A nanobody against an ACT domain-containing protein from Methanocella

A phenylalanine stands out from a strand of the target, an ACT domain-containing protein from Methanocella, and two loops of the starting nanobody meet on its ring. Every structure and every change in binding described here is a computed prediction, and none has been checked by measurement.

The target sequence, which may be one domain of the protein: MARCRARLSIASCDARLISRSISADNLPNVRTRYEDGFVITEVEVDSIGSLLATLDDVLVNVKVANDVLCGLNADEDMRD

The starting nanobody, numbered sequentially along the chain rather than by an antibody scheme: QVQLQESGGGLVQAGGSLRLSCAASGRTFSLALSGWFRQAPGKEREFVAAITAYGGRTKYVDSVKGRFTISRDNSKNTVYLEMNSLKPEDTAVYYCGADPISLDGDYSEGSYDYWGQGTQVTVSS

A model of the two together, with the target as the first chain:
Amino acid sequence: MARCRARLSIASCDARLISRSISADNLPNVRTRYEDGFVITEVEVDSIGSLLATLDDVLVNVKVANDVLCGLNADEDMRD
Amino acid sequence: QVQLQESGGGLVQAGGSLRLSCAASGRTFSLALSGWFRQAPGKEREFVAAITAYGGRTKYVDSVKGRFTISRDNSKNTVYLEMNSLKPEDTAVYYCGADPISLDGDYSEGSYDYWGQGTQVTVSS
């Protein structure tokens, strides 16, 4: 039985698309869904080390996706 | 980029109440984690309270439990700190912090990328 759980709530300008992107790559111990404007990612693993490594991987993927999707839009908006 | 602006600070007598507000603005998405910290002169910044946008979970430092209430207005992207039964030791500059990511159970100072400039709260005896 898994002993370590974590839940991330992630706000983004396009949380629905980010959720779908991350869900396509989820490992068996990671679940991602879209709810109420947030990406909700839940991780369940047997050790703290695995938990932190898995969370780090998720956050990197979210950051990359968010930077592409929201950074370009934010730059365009700020040019006005 | 998100800009946070605190308001509602001031001078109040012990036993009194204040309501602090933290308004988020900018051309970014809503925030998942919001919190309040305070810093008295010569001391380190101290966690006061936090609230999550998803699930509405709250956490308070023990010294303010039962006296302070953090809340959120999702429609205005604004976070509030209702402070009741104020004591002289509550005197500090209060800062709001926020982040697009919330990890349940981790509301420490390192969890916030965005910070306001602070609002002074002074409680006289």

That phenylalanine is target Phe38, and binder Ala32, Ala53 and Tyr54 lie against it. In CDR1, binder Phe29 rests on a target loop. In CDR3, binder Pro100, Ser102 and Asp104 form backbone hydrogen bonds with target Ala11, Ser9 and Arg7, as one strand pairs with another. Each design makes one substitution in the parent, meaning the best design so far.

Design 1. Introduce Y54Q and what you get is a large decline in predicted binding. In the parent, Tyr54 of CDR2 hydrogen-bonds to target Arg33 and Glu35 and lies against Glu35, Phe38 and Ile40. The glutamine variant has no reliable placement on the target. An amide can form hydrogen bonds, but it probably lacks the reach and flat surface that tyrosine brings.

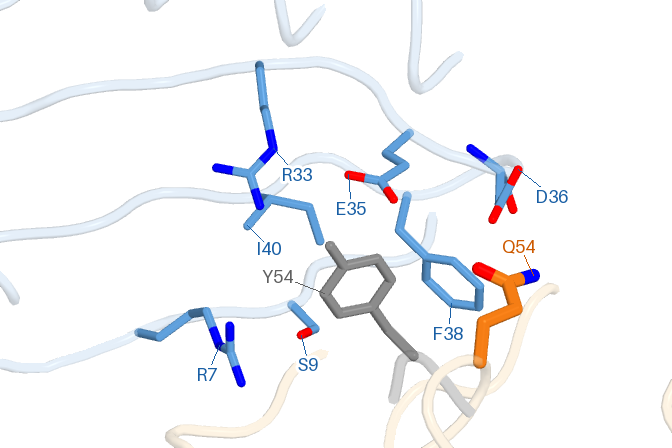
Y54Q laid onto the parent's pose, with the old side chain gray, the new one orange, and target residues, including Arg33, Glu35 and Phe38, blue. Only one of the repeated predictions is pictured each time, with dashes for its possible hydrogen bonds; only those that persist from model to model count as bonds in the text.

Design 2. Y54D is worth a look, because it severely impairs modelled binding. The hydrogen bonds and packing of binder Tyr54 give way to a complex too uncertain to read. Aspartate is short and would bring a negative charge near target Glu35 and the nonpolar Phe38 and Ile40. Since neutral glutamine also fares badly, losing the tyrosine may be explanation enough.

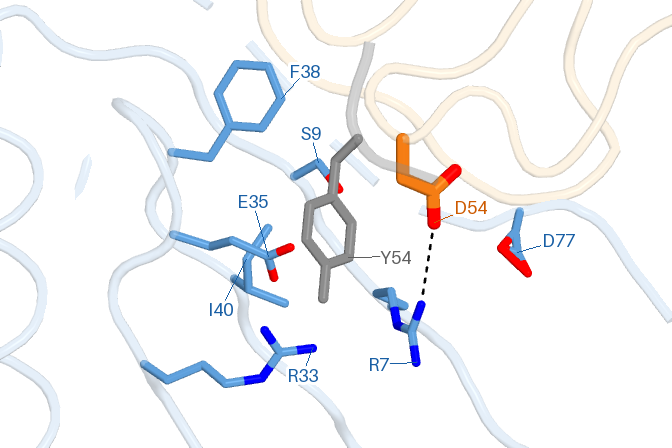
Y54D with target Arg33, Glu35, Phe38 and Ile40.

Design 3. F29Y is expected to improve binding, and this design becomes the parent. Binder Phe29 touches target Ser12, Cys13 and Cys70, whereas Tyr29 keeps only the serine and Cys13. A hydroxyl may suit a partly polar loop surface, but no new hydrogen bond appears, so the contacts alone do not explain the gain.

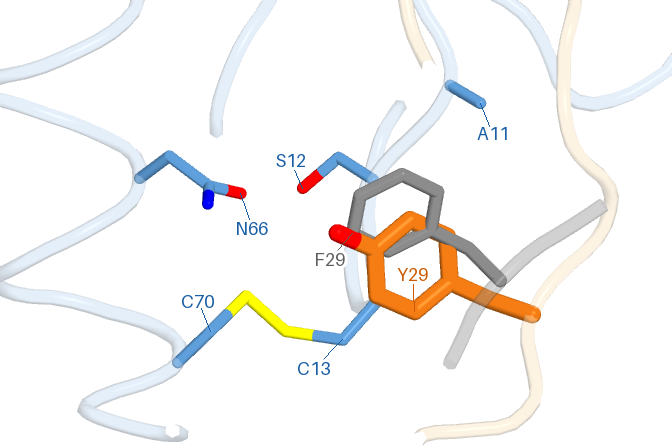
F29Y with target Ala11, Ser12, Cys13 and Cys70.

Design 4. For predicted binding, A53G is beneficial, and it is carried forward alongside F29Y. The methyl group of binder Ala53 sits against target Phe38, while glycine only grazes that ring. Less contact can therefore be an advantage. The extra room or backbone freedom may let CDR2 settle more comfortably on the target.

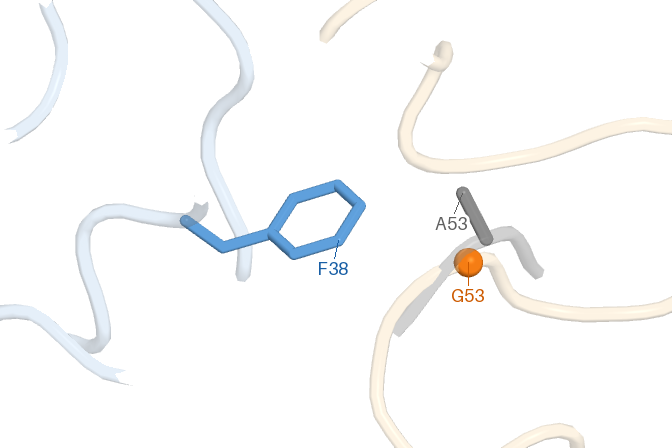
A53G beside target Phe38.

Design 5. Once G55R is made, the modelled interaction is badly undermined. Neither glycine nor arginine at this CDR2 position holds a lasting contact with the target. Next door, however, binder Tyr54 loses a contact with target Asp36 that it has in the current parent. Glycine allows backbone angles that other residues resist, so arginine may act indirectly by reshaping the turn.

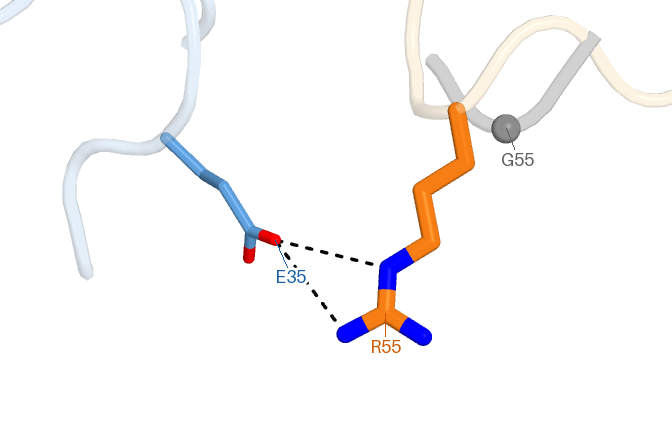
G55R with target Glu35.

Design 6. With Y29E in place, the binder falls far short of the parent in predicted binding. In the parent, Tyr29 of CDR1 covers target Ala11, Ser12 and Cys13; with glutamate, no dependable pose emerges. A flexible, charged side chain is probably a poor replacement for a ring on these small, uncharged residues, which offer it no salt bridge.

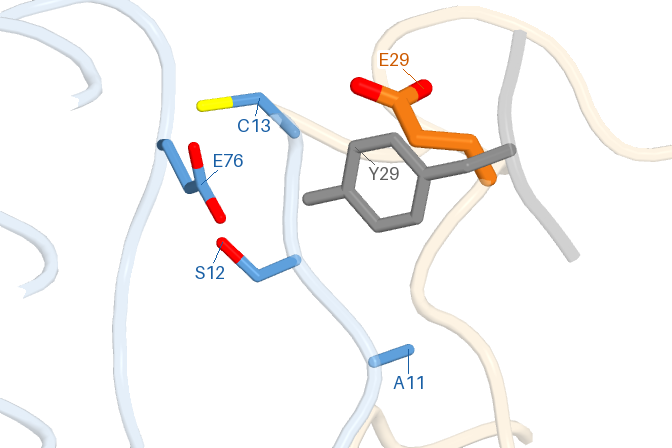
Y29E laid onto the parent's pose, with target Ala11, Ser12 and Cys13.

Design 7. Introduce Y54R and the computed result is a steep drop in binding. Binder Tyr54 hydrogen-bonds to target Arg33 and Glu35 while packing against Glu35, Asp36, Phe38 and Ile40. Arginine could in principle pair with the acidic residues, yet the variant cannot be placed with confidence. Neutral, negative and positive replacements all do poorly, which suggests that the site favors a ring with a polar tip.

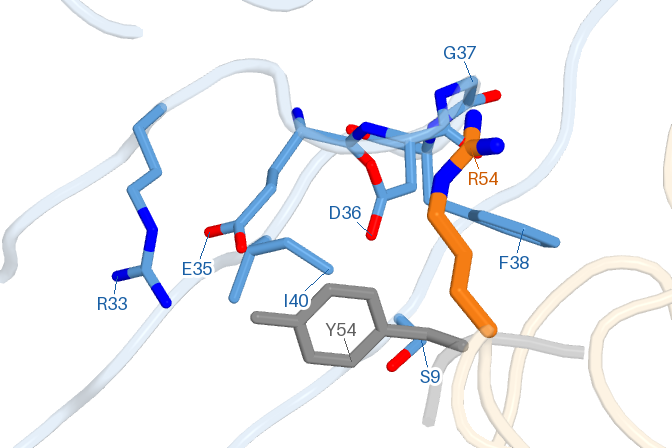
Y54R laid onto the parent's pose, with target Arg33, Glu35, Asp36 and Phe38.

Design 8. G53W deserves a look, because it greatly impairs predicted binding. Binder Gly53 only brushes target Phe38, and the tryptophan variant finds no convincing fit. Stacking one aromatic ring on another requires space. Where even alanine does less well than glycine, an indole probably crowds the loop away from the target.

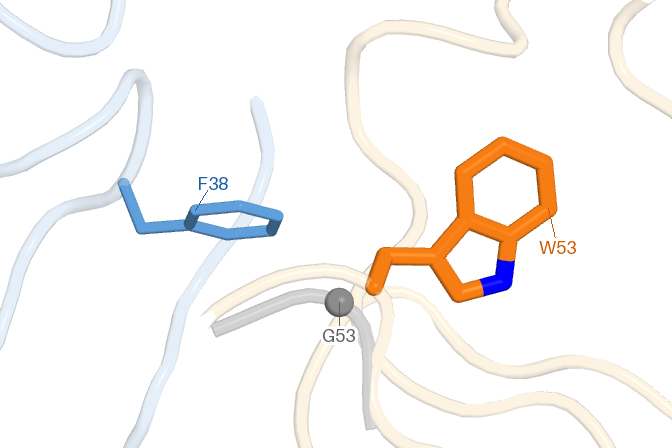
G53W laid onto the parent's pose, beside target Phe38.

Design 9. D104K is expected to weaken binding sharply. Asp104 of CDR3 holds target Arg7 through a backbone hydrogen bond, close packing and a salt bridge. The lysine variant yields no trustworthy complex. Its backbone could still offer the hydrogen bond, so the likely trouble is the side chain, which turns attraction to Arg7 into repulsion.

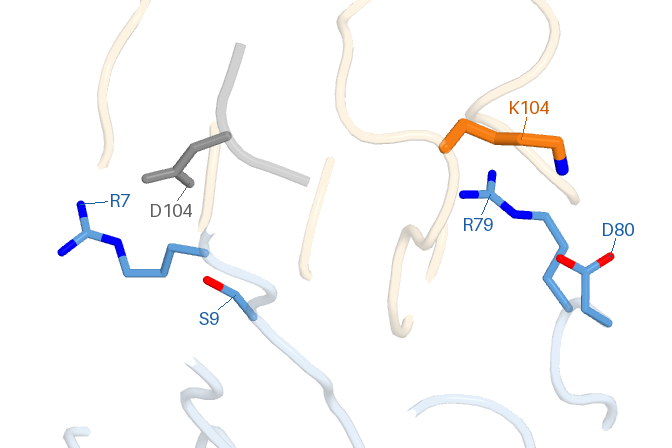
D104K laid onto the parent's pose, with target Arg7 and Ser9.

Design 10. For modelled binding, A32L is highly detrimental. Ala32 of CDR1 fits against target Ser9 and Phe38, and with leucine the binder's position becomes uncertain. Both side chains are nonpolar, which points to size as the cause. A space that takes a methyl group may have no room for a longer, branched chain.

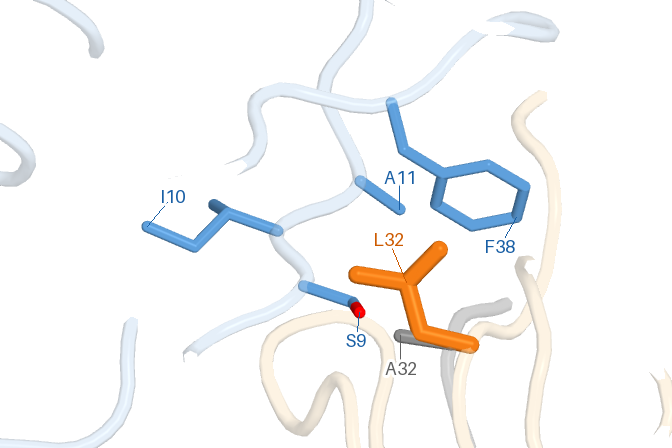
A32L laid onto the parent's pose, with target Ser9, Ile10, Ala11 and Phe38.

Design 11. Once Y29F is made, the predicted interaction is weakened, and the parent keeps Tyr29. Either ring lies on target Ala11, Ser12 and Cys13, although with phenylalanine binder Tyr54 no longer touches target Asp36. This reversal agrees with design 3: the hydroxyl is favored whether binder position 53 is alanine or glycine. The local contacts still do not show why.

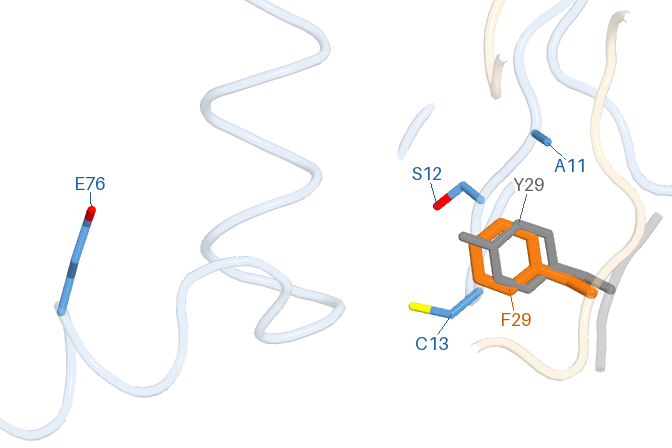
Y29F with target Ala11, Ser12 and Cys13.

Design 12. With Y112L in place, the binder is predicted to underperform the parent by a wide margin. This CDR3 position has no stable contact with the target before or after, and again binder Tyr54 loses touch with target Asp36. That hardly accounts for so large an effect. One possibility is that the Tyr112 ring supports the shape of CDR3 from within the nanobody.

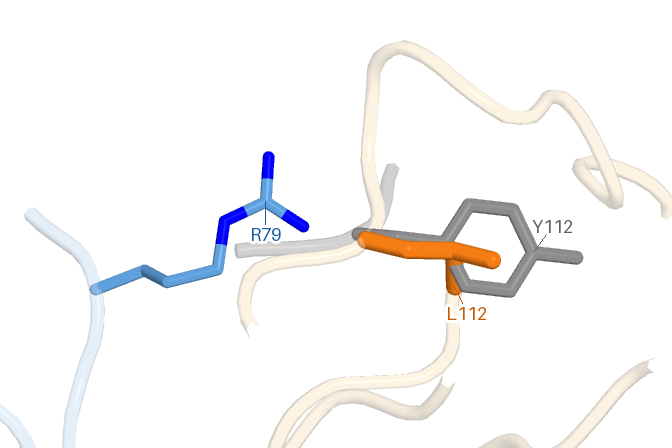
Y112L with target Arg79.

Design 13. Introduce R27F and what you get is a major loss of predicted binding. Arg27 of CDR1 has no persistent partner on the target, yet the phenylalanine variant lacks a well-defined pose. The contacts leave this unexplained. Trading a charged residue for a hydrophobic one might alter the loop, or remove a long-range attraction to acidic target residues.

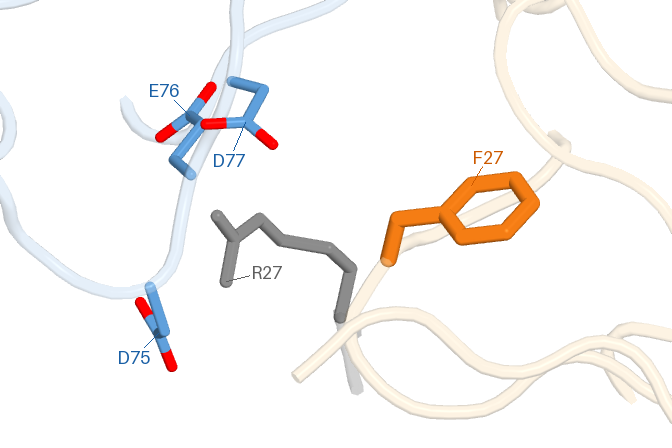
R27F laid onto the parent's pose, with target Asp75, Glu76 and Asp77.

Design 14. P100D is worth a look, because it improves computed binding, and it joins F29Y and A53G in the parent. Proline and aspartate at this CDR3 position make the same backbone hydrogen bond with target Ala11. Elsewhere, binder Ala32 loses contact with target Ser9, and binder Tyr54 with target Asp36. The contacts do not explain the gain, though release from proline's rigid ring may ease strand pairing. Note that the Asp36 contact disappears in an improved design too, so its loss is a weak explanation for the earlier declines.

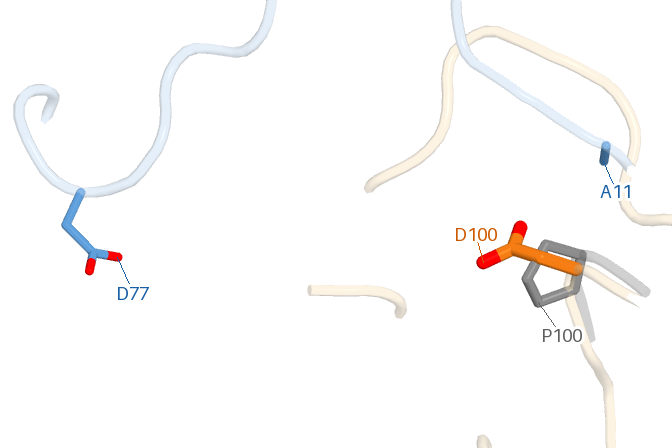
P100D with target Ala11 and Asp77.

Design 15. D104R is expected to weaken binding greatly. In the new parent, Asp104 still makes its salt bridge and backbone hydrogen bond with target Arg7, and the arginine variant has no credible bound arrangement. As with lysine, the probable cause is a lost ion pair compounded by like charges. Binder Arg57 is also close to Arg7, which may make a further positive charge especially costly.

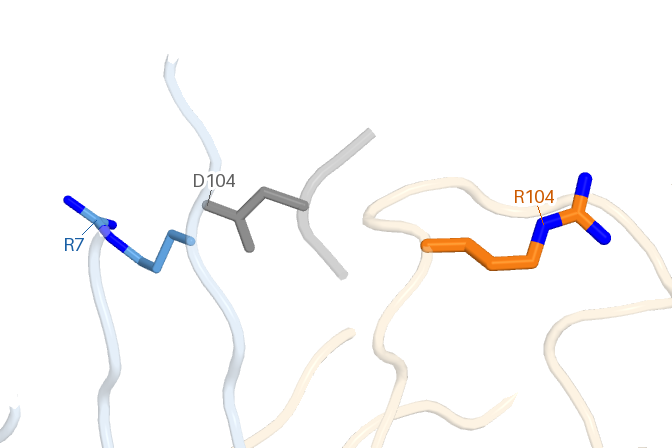
D104R laid onto the parent's pose, beside target Arg7.

Design 16. For predicted binding, G53N is strongly detrimental. Binder Gly53 just skims target Phe38, while the asparagine variant cannot be reliably positioned. Asparagine often stands in for glycine in turns, so this result hints that space matters more here than backbone angles. Alanine, tryptophan and asparagine all trail the residue with no side chain.

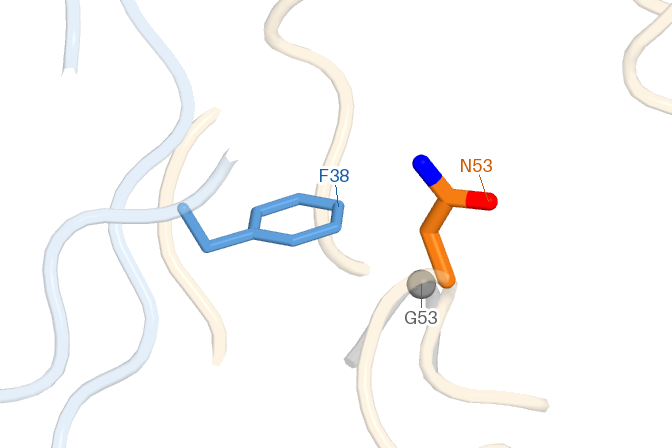
G53N laid onto the parent's pose, beside target Phe38.

Design 17. Once A32S is made, the computed interaction is severely undermined. Binder Ala32 now rests on target Phe38 alone, and serine leaves the pose in doubt. The added hydroxyl is small, but burying it without a hydrogen-bond partner would be costly. Read together with leucine, this suggests that the position needs to be both small and nonpolar.

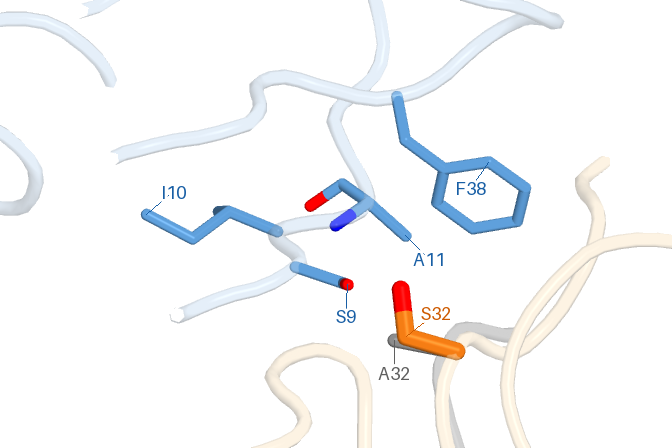
A32S laid onto the parent's pose, with target Ser9, Ile10, Ala11 and Phe38.

Design 18. With L103Y in place, the binder trails far behind the parent in modelled binding. Leu103 of CDR3 makes a hydrophobic contact with target Leu8, and the tyrosine variant gives no clear binding mode. A longer, rigid ring with a polar end may not fit there, and could disturb the backbone pairing of binder Ser102 and Asp104 on either side.

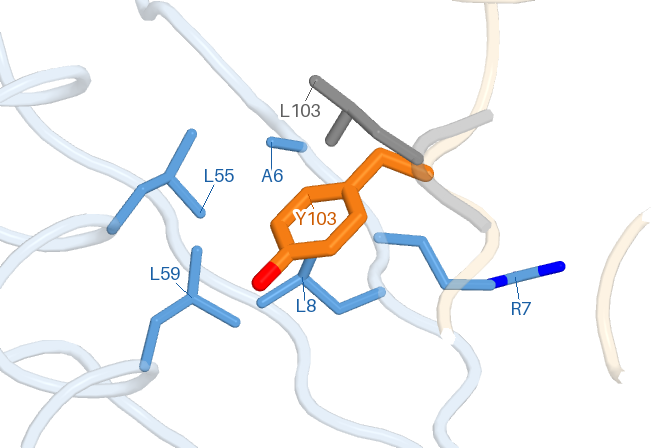
L103Y laid onto the parent's pose, with target Leu8, Leu55 and Leu59.

The best design overall is design 14, which carries F29Y, A53G and P100D. Its predicted binding is far better than that of the starting nanobody, and its interface is modelled with confidence.

Its sequence: QVQLQESGGGLVQAGGSLRLSCAASGRTYSLALSGWFRQAPGKEREFVAAITGYGGRTKYVDSVKGRFTISRDNSKNTVYLEMNSLKPEDTAVYYCGADDISLDGDYSEGSYDYWGQGTQVTVSS

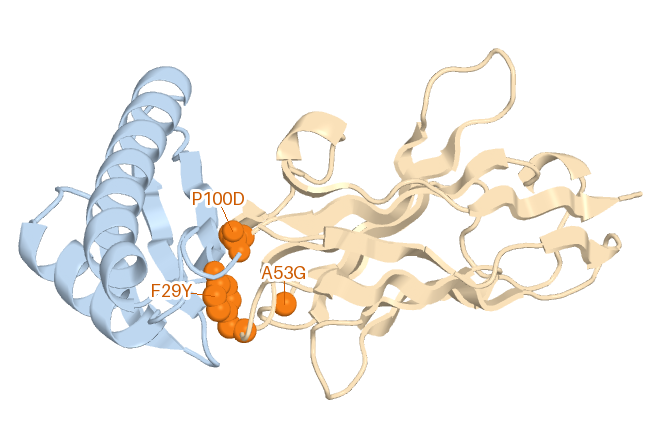
The whole final complex, with the target pale blue, the binder pale orange, and the side chains that differ from the start as orange spheres.

What does this target want from a binder? The predictions favor a CDR3 that pairs with the target strand from Arg7 to Ala11 through the backbones of binder positions 100, 102 and 104. They favor aspartate at 104 opposite target Arg7, leucine at 103 against target Leu8, and aspartate over proline at 100. Binder Ile101 adds a contact with target Leu59, although neither it nor Ser102 is varied here.

Around target Phe38, the predictions favor binder Tyr54, which combines packing with hydrogen bonds to target Arg33 and Glu35, accompanied by the very small binder residues Gly53 and Ala32. Over target Ala11, Ser12 and Cys13, they favor an aromatic ring at binder position 29, with tyrosine ahead of phenylalanine.

On the binder, the predictions argue against positive charge at 104, glutamate at 29, tyrosine at 103, removal of the ring at 54, and added bulk or polarity at 32 or 53. They also favor keeping Arg27, Gly55 and Tyr112: none has a lasting contact with the target, yet the one substitution tried at each is predicted to cost a great deal of binding.